# Tuning an antibody against a BED-type domain-containing protein

Target, a BED-type domain-containing protein (possibly one domain of it): MPSTTTSKVSRWDQHGREHVVHVQKAGVQRQLTCDTCGWTRKAQFLPWLKAEEHLAQEHQATVDPSASAT

Starting antibody Fv: VH: EVQLVQSGAEVKKPGESLKISCQAFGYSITDDYLEWIRQMPGQGLEWIGLINPKLGIINYNENFKGQATLSADKSSSTAYLQWSSLKASDTAMYFCARLPTSDDVDPPETYWGQGTMVTVSS VL: DVVMTQTPLSLPVTPGEPASISCTSGQSLLFSDIGSLLHWYLQKPGQSPKLLIYKASNRYSGVPDRFSGSGSGTDFTLKISRVEAEDVGVYFCSQTEKPPFTFGQGTKLEIK

Co-folded model of the target and the binder:
């Protein structure tokens, strides 16, 4: 089982392309990094929401196949 | 001082709709996530969802999708919770709360409104 | 959804004695070394909930140091070293790691 000090948020755009924001430790904060455009920012309490907002706004990536399974 | 002031208590009948407000003072709501949380009598807290008024992005708790509608009026710095077709089980205290959208301040700057009691009785 | 489970639900305490409240998450909360996104609130009678502890162990502004939080993964604890009458109310844990944000059922602390 991999030990993770990271997590990620993935969303797909209308063309079926995956876009990923990684959440990683950076000192005492969480840092978000987008694989598609290299966007980074720090987050304290809402990394998931900030990741979703970036993916939606910058990459029109709003599809989450795992959410549809529920 | 930052304050969230909610609209007054409401008494409703089953099947009626609800619209309650949460007005921000001291800040523009475009700098906030505005959350809605309810507390049924003698029970715990349920997260209804939140809105980012600047971006118009809403996250709903799936349990309330189709019943709850979140909105905001940026010009009046007011967030709204609407609820369609109330049931007796929707009797609860409804709270709004803010979190800054910057999400880079420690300790966090968070505030809750005073609550709006909604009673639904047949 | 990350289910949060609190124990006990009712906690009668003699003033001056310690109190401990447990919160268990249904999924592991990450980043324990910088503070899991697990928070504690106190709702005093007739009031809105107020933030007490954030990121598992950090006291919010103005919170007395008799309150402490600890834990990681799935198991979190709020401790009060010496209960005072003003501590009466309902304590909630909450998680904000991912939506929907969820709360424990609450622990009603009472003076006996």
């Amino acid at each position: 089982m991999p030990s993770t000090t990271t997590s990620k948020v993935s969303r797909w755009d209308q063309h079926g392309r995956e876009h990923v924001v990684h959440v990683q430790k950076a000192g005492v904060q969480r840092q978000l990094t987008c694989d598609t455009c290299g966007w980074t920012r720090k987050a304290q309490f809402l990394p998931w929401l900030k990741a979703e907002e970036h993916l939606a706004q910058e990459h029109q990536a709003t599809v989450d196949p795992s959410a549809s399974a529920t | 001082e930052v304050q969230l002031v909610q609209s007054g208590a409401e008494v409703k009948k089953p099947g009626e709709s609800l619209k309650i407000s949460c007005q921000a003072f001291g800040y523009s709501i475009t700098d906030d996530y505005l959350e809605w949380i309810r507390q049924m009598p003698g029970q715990g807290l349920e997260w209804i969802g939140l809105i980012n008024p600047k971006l118009g992005i809403i996250n709903y708790n799936e349990n309330f999708k189709g019943q709850a509608t979140l909105s905001a009026d940026k010009s009046s710095s007011t967030a709204y919770l609407q609820w369609s077709s109330l049931k007796a089980s929707d009797t609860a205290m409804y709270f709004c709360a803010r979190l800054p959208t910057s999400d880079d301040v420690d300790p966090p700057e968070t505030y809750w409104g005073q609550g709006t009691m909604v009673t639904v009785s047949s | 959804d990350v289910v949060m489970t609190q124990t006990p639900l009712s906690l009668p305490v003699t003033p001056g004695e310690p109190a401990s409240i447990s919160c268990t998450s249904g999924q592991s909360l990450l980043f324990s070394d910088i503070g899991s996104l697990l928070h504690w609130y106190l709702q005093k009678p007739g009031q809105s909930p107020k933030l007490l502890i954030y990121k598992a162990s950090n006291r919010y502004s103005g919170v007395p140091d008799r309150f402490s939080g600890s834990g990681s993964g799935t198991d979190f604890t709020l401790k009060i070293s010496r209960v005072e009458a003003e501590d009466v109310g309902v304590y909630f844990c909450s998680q904000t790691e991912k939506p929907p944000f969820t709360f424990g059922q609450g622990t009603k602390l009472e003076i006996k």

H: and L: mark heavy and light chain residues, and target residues have no prefix. Numbering is sequential along each chain rather than an antibody scheme.

The site centers on target F45, L46, P47, W48 and L49, a hydrophobic stretch where a loop enters a helix. Initially, the heavy chain also reaches helical E53 and Q57, while CDR-L1 lies against the strands bearing K25 and R30. Every structure and every effect of a swap here comes from computational prediction, not measurement.

## Trial 1

What do H:P100S, H:D106E and L:L29S do to the starting design?

Result: They are predicted to stabilize the complex, and this variant becomes the current lead. The new residues contribute little directly: H:S100 brushes L46, H:E106 grazes F45 instead of Q44, and L:S29 makes no lasting contact. Elsewhere, H:I57 gains E52 and A56, while H:N52 loses its hydrogen bond to E53. These contacts offer no clear explanation.

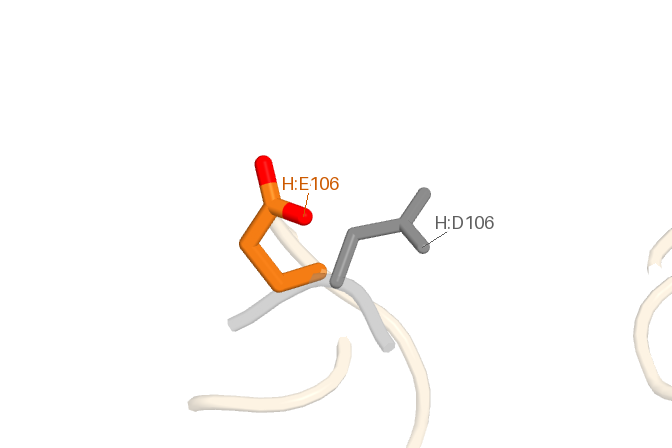
H:D106E, with the old binder overlaid on the new pose, the old side chain gray and the new orange; target residues, blue in these close-ups, are too distant to appear. Each close-up shows one of several predicted models, with close polar atoms joined by dashes; some don't hold up in repeat predictions, and the text doesn't count them.

## Trial 2

How does the current lead respond to H:D104S, L:E97D and L:P99Q?

Result: The variant is predicted to bind more weakly and is dropped. In CDR-L3, L:D97 keeps the salt bridge to R30 but loses a backbone hydrogen bond with W48. L:Q99 only skims L49, where proline rested against W48 and L49, and H:S104 loses faint contacts with R41 and Q44. Reduced hydrophobic cover may contribute.

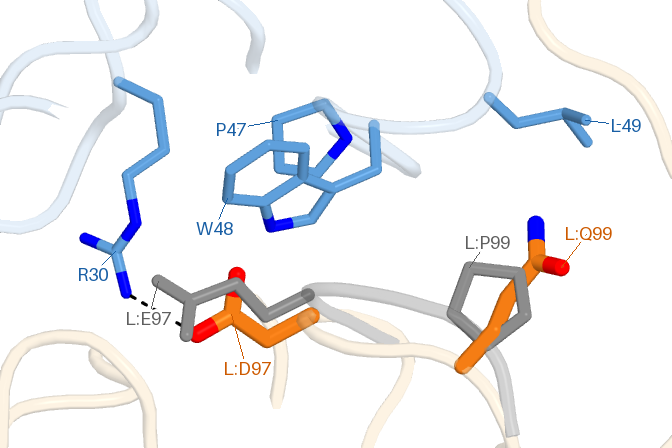
L:E97D and L:P99Q with target R30, P47, W48 and L49.

## Trial 3

What follows from H:L55A and H:D104G?

Result: The pair is predicted to be harmful. In CDR-H2, leucine lay against E53 and Q57, whereas alanine scarcely reaches Q57. Position H:104 remains marginal, though neighboring H:D103 loses F45. Lost packing is a plausible cost.

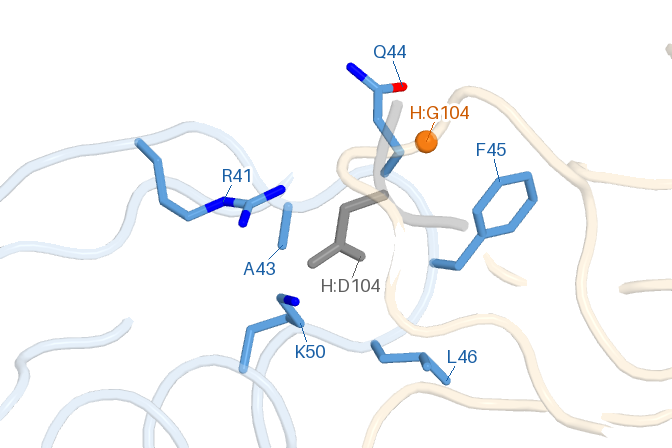
H:D104G with target R41, Q44, F45 and K50.

## Trial 4

What about H:N59Q with H:P107H?

Result: These swaps are predicted to be harmless but bring no gain, so the current lead stays. Glutamine preserves the hydrogen bond to E52, and histidine grazes F45 as proline did.

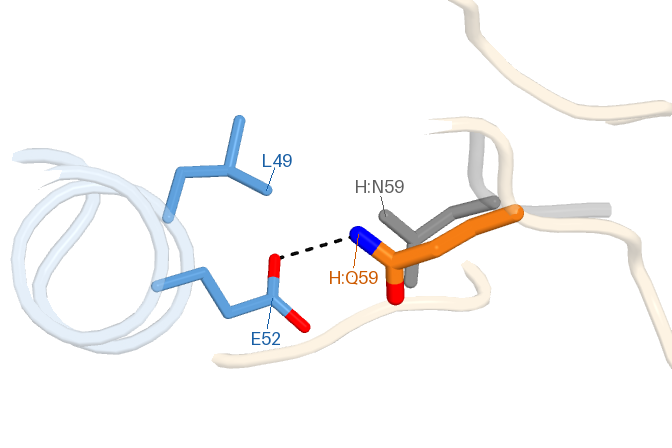
H:N59Q with target L49 and E52.

## Trial 5

What happens with L:S36N and L:E97L?

Result: Tighter binding is predicted, making this the current lead. L:N36 retains serine's packing and backbone hydrogen bond with V28. L:L97 rests against R30, giving up both the salt bridge and the backbone bond to W48. A nonpolar residue may suit this edge of the hydrophobic stretch, but neither swap is tested alone.

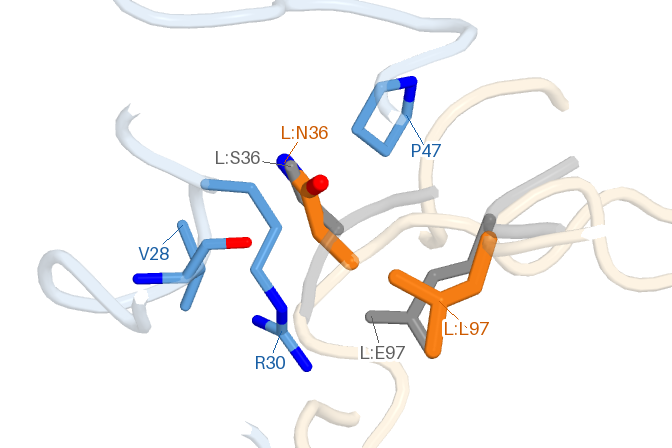
L:E97L and L:S36N with target V28, R30 and P47.

## Trial 6

How do H:T101S, L:L30I and L:L37N affect the complex?

Result: They are predicted to stabilize it, and all three enter the current lead. The antibody repositions, and L:I30 nestles among T5, T6, S7, V23 and W48, with a backbone hydrogen bond to R30; leucine had no stable contact. L:N37 gives up P47 but keeps F45 and hydrogen-bonds to the backbone of Q44 and L46. H:S101 keeps its backbone bond to K50 and adds a hydrogen bond to E53. Any of these gains could contribute.

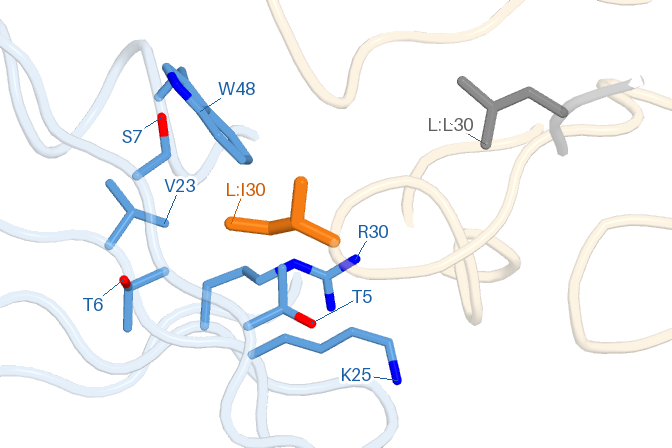
L:L30I with target T5, T6, S7, V23, R30 and W48, the old binder overlaid on the new pose.

## Trial 7

What is the effect of H:L55I, H:S100H and L:S32R?

Result: The combination is predicted to be very harmful. The heavy chain swaps preserve their contacts, but L:R32 loses serine's backbone hydrogen bond to R30, and L:I30 leaves T5, T6 and S7. A long, positive side chain near K25 and R30 may unsettle CDR-L1.

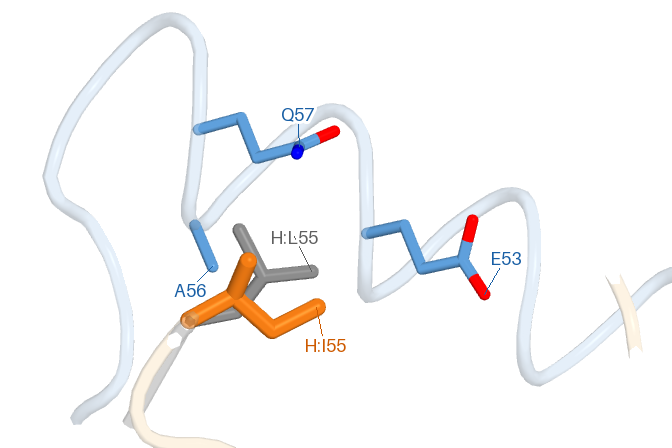
H:L55I with target E53, A56 and Q57.

## Trial 8

How does the design fare with H:Y33H and L:T96S?

Result: Much weaker binding is predicted. In CDR-H1, tyrosine contacted L49 and E53 and hydrogen-bonded to E53; the shorter histidine keeps only L49. Serine, lacking threonine's methyl group, only brushes L46. Both changes thin the central contacts, and L:I30 again leaves T5 through S7.

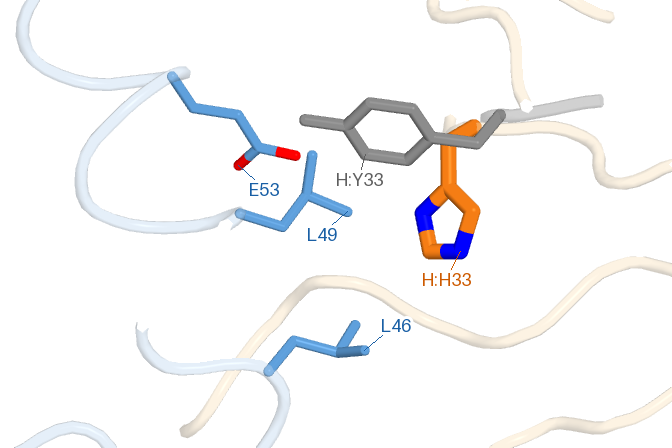
H:Y33H with target L46, L49 and E53.

## Trial 9

What comes of L:I34V, L:N37D and L:T96W?

Result: They are predicted to destabilize the complex. L:D37 keeps F45 and the bond to the L46 backbone but loses the one to Q44, perhaps because aspartate lacks asparagine's hydrogen-bond donor. L:V34 still just grazes R30, and L:W96 still meets L46. L:I30 slips off T5 through S7.

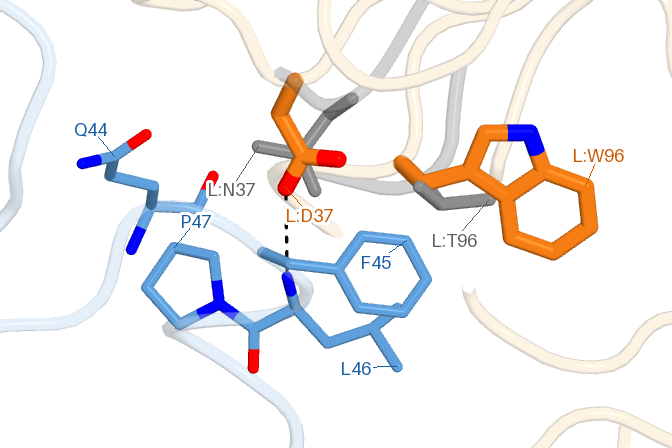
L:N37D and L:T96W with target Q44, F45, L46 and P47.

## Trial 10

What do L:D33L and L:F101H change?

Result: Predicted binding is about the same, and the current lead is kept. L:L33 loses the K25 salt bridge and contact with G27 and V28, but still touches K25 and gains a backbone bond to R30. L:H101 only skims L49, where phenylalanine covered L46 and L49. Either those contacts are dispensable or other gains offset them.

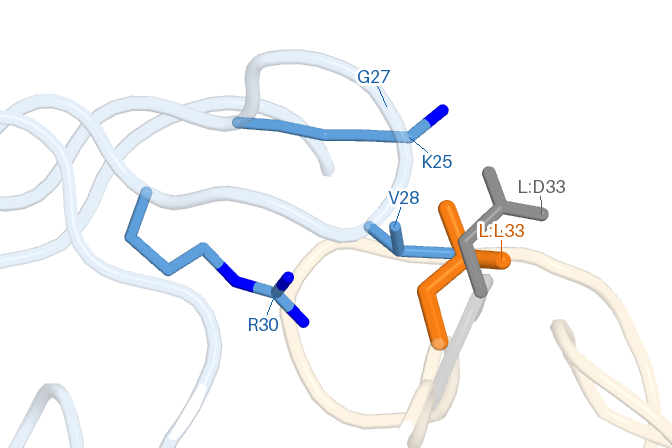
L:D33L with target K25, G27, V28 and R30.

## Trial 11

What happens with H:G56A, H:S101K and L:S32K?

Result: This set is predicted to destabilize the complex severely. H:K101 forms a salt bridge with E53 but loses the backbone bond to K50, while H:Y33 and H:I57 both lose E53. Lysine may displace these partners. L:K32 loses the R30 bond, as arginine did, and H:A56 loses a faint touch on T62.

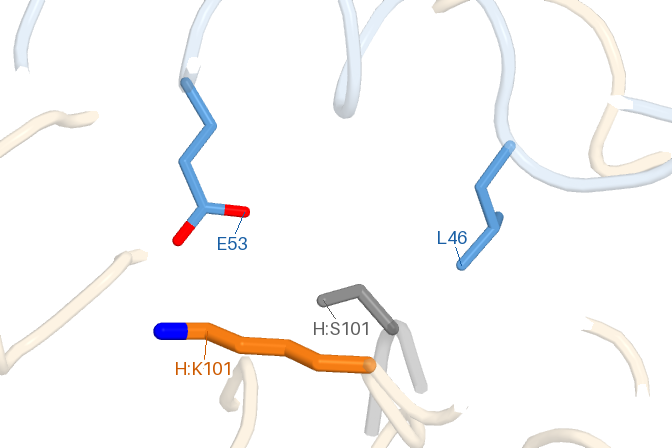
H:S101K with target L46 and E53.

## Trial 12

How do H:L55K, L:S29Q and L:L37's latest substitution, L:N37F, perform?

Result: The variant is predicted to bind far more weakly, in an altered pose. H:K55 gains a salt bridge to E53 and a hydrogen bond to Q57, but H:I57 loses E52 and A56. L:F37 spreads across R30, Q44, F45 and P47, yet its ring cannot replace asparagine's hydrogen bonds, a possible cost. L:Q29 makes no lasting contact.

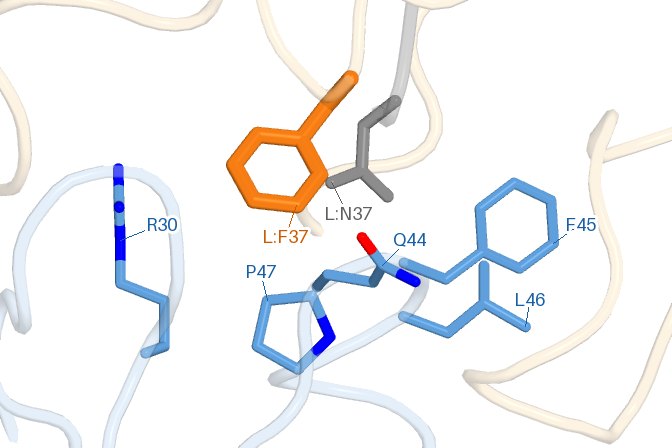
L:N37F with target R30, Q44, F45, L46 and P47.

## Trial 13

What about H:L55R, H:I57L and L:N37T?

Result: The predicted effect is harmful, and the antibody sits differently. H:R55 keeps only Q57, and H:L57 merely brushes the helix that isoleucine fitted against. L:T37 touches F45 and P47 but loses both bonds to the target backbone. Either chain could be responsible.

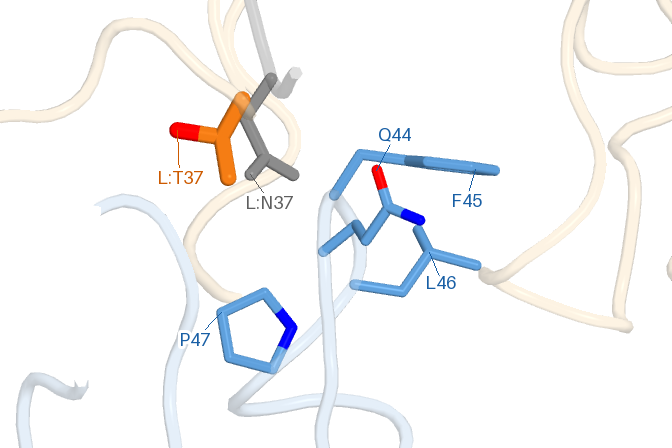
L:N37T with target Q44, F45, L46 and P47.

## Trial 14

What follows from H:L50D, L:F31W and L:D33A?

Result: They are predicted to be very harmful, and the variant cannot be placed reliably, so its contacts are unknown. Previously, H:L50 touched L49, L:F31 touched W48, and L:D33 paired with K25. Putting a charge beside L49 could be costly, but that is conjecture.

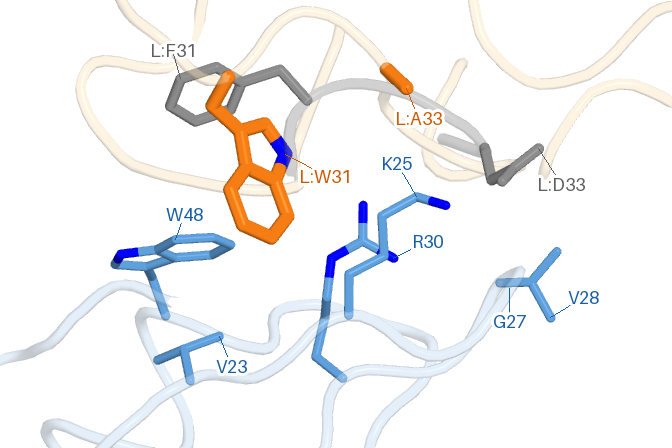
L:D33A and L:F31W overlaid on the earlier design's pose, with target K25, V28, R30 and W48.

## Trial 15

What if H:S101T, L:S29L and L:L97E restore three starting residues?

Result: The reversal is predicted to weaken binding. H:T101 adds packing and still bonds to E53, but loses the backbone bond to K50. L:E97 trades P47 and W48 for its R30 salt bridge, L:L29 makes no lasting contact, and L:I30 leaves T5 through S7. Together with trial 5, this suggests that hydrophobic contact serves L:97 better than charge.

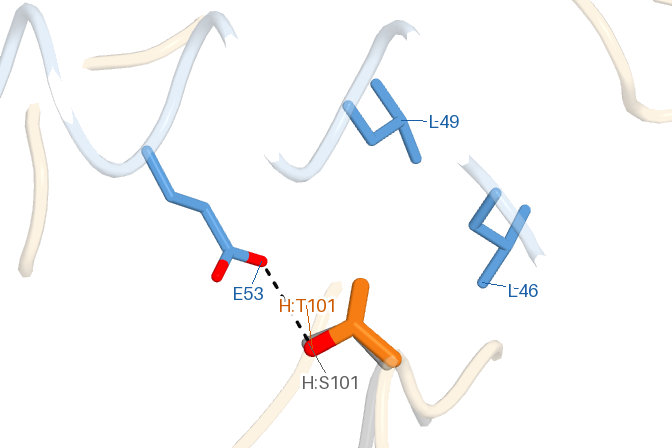
H:S101T with target L46, L49 and E53.

## Trial 16

How does H:Y33H fare alongside L:K55Y?

Result: A large destabilization is predicted. Histidine touches both L49 and E53 but forms no hydrogen bond to E53, while L:Y55 meets F45 as lysine did. That missing bond is shared with trial 8, suggesting the tyrosine hydroxyl matters, although both trials include a second swap.

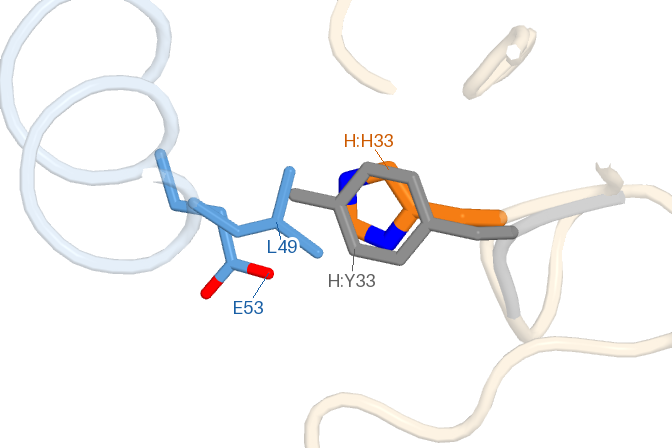
H:Y33H with target L49 and E53.

## Trial 17

What do H:N59F and L:P99M do?

Result: The pair is predicted to be harmful. H:F59 exchanges the E52 hydrogen bond for contact with L49, E52 and E53, and L:M99 also presses against L49 and E52. H:I57 loses E52 and E53. Surrounding an acidic residue with nonpolar bulk may be unfavorable.

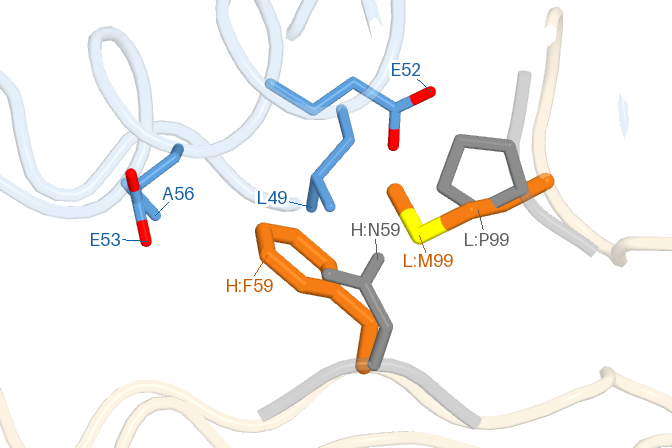
H:N59F and L:P99M with target L49, E52, E53 and A56, the old binder overlaid on the new pose.

## Trial 18

What is the effect of H:L55A, L:S29Q and L:F101L?

Result: Predicted binding is much weaker, and the antibody moves. H:A55 again loses most of leucine's helix contact, and H:I57 leaves E52 and A56. L:L101 keeps L46 but not L49, and L:Q29 loses faint contacts with T5 and K25. Since trial 10 tolerates losing L:F101, the other swaps are likelier suspects.

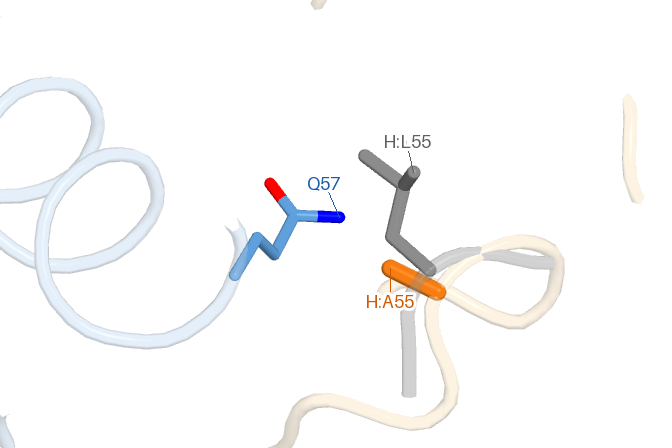
H:L55A with target Q57, the old binder overlaid on the new pose.

## What the predictions favor

The best design comes from trial 6 and carries H:P100S, H:T101S, H:D106E, L:L29S, L:L30I, L:S36N, L:L37N and L:E97L. It is predicted to bind far more tightly than the start, with a confidently modelled interface.

Final sequence: VH: EVQLVQSGAEVKKPGESLKISCQAFGYSITDDYLEWIRQMPGQGLEWIGLINPKLGIINYNENFKGQATLSADKSSSTAYLQWSSLKASDTAMYFCARLSSSDDVEPPETYWGQGTMVTVSS VL: DVVMTQTPLSLPVTPGEPASISCTSGQSSIFSDIGNNLHWYLQKPGQSPKLLIYKASNRYSGVPDRFSGSGSGTDFTLKISRVEAEDVGVYFCSQTLKPPFTFGQGTKLEIK

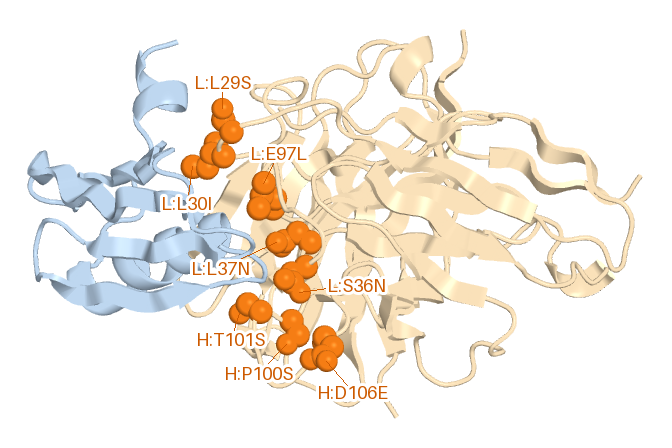
The final complex, with the target pale blue, the binder pale orange and side chains that differ from the start as orange spheres.

Because the swaps come in groups, preferences at single positions remain inferences. The predictions favor nonpolar cover for the central stretch: H:P108 on F45, H:L99 and L:T96 on L46, L:L97 on P47 and W48, L:F31 on W48, and H:L50 on L49. A small amide at L:37 suits the exposed backbone of Q44 and L46.

Along the helix, they favor neutral hydrogen-bond donors, with H:Y33 and H:S101 for E53 and an amide at H:59 for E52, flanked by aliphatic H:L55 and H:I57. H:D103 supplies a negative charge for R41 and K50. On the strands, they favor branched L:I30 against T5 through S7 and V23, with small L:S32 bonding to R30. Many weaker variants lose L:I30 contacts, even through distant swaps.

The predictions disfavor variants with histidine at H:33, positive residues at L:32, lysine at H:101, or replacements for H:L55 and L:N37. Extra salt bridges to E53 or R30 do not rescue a design that loses packing and hydrogen bonds elsewhere.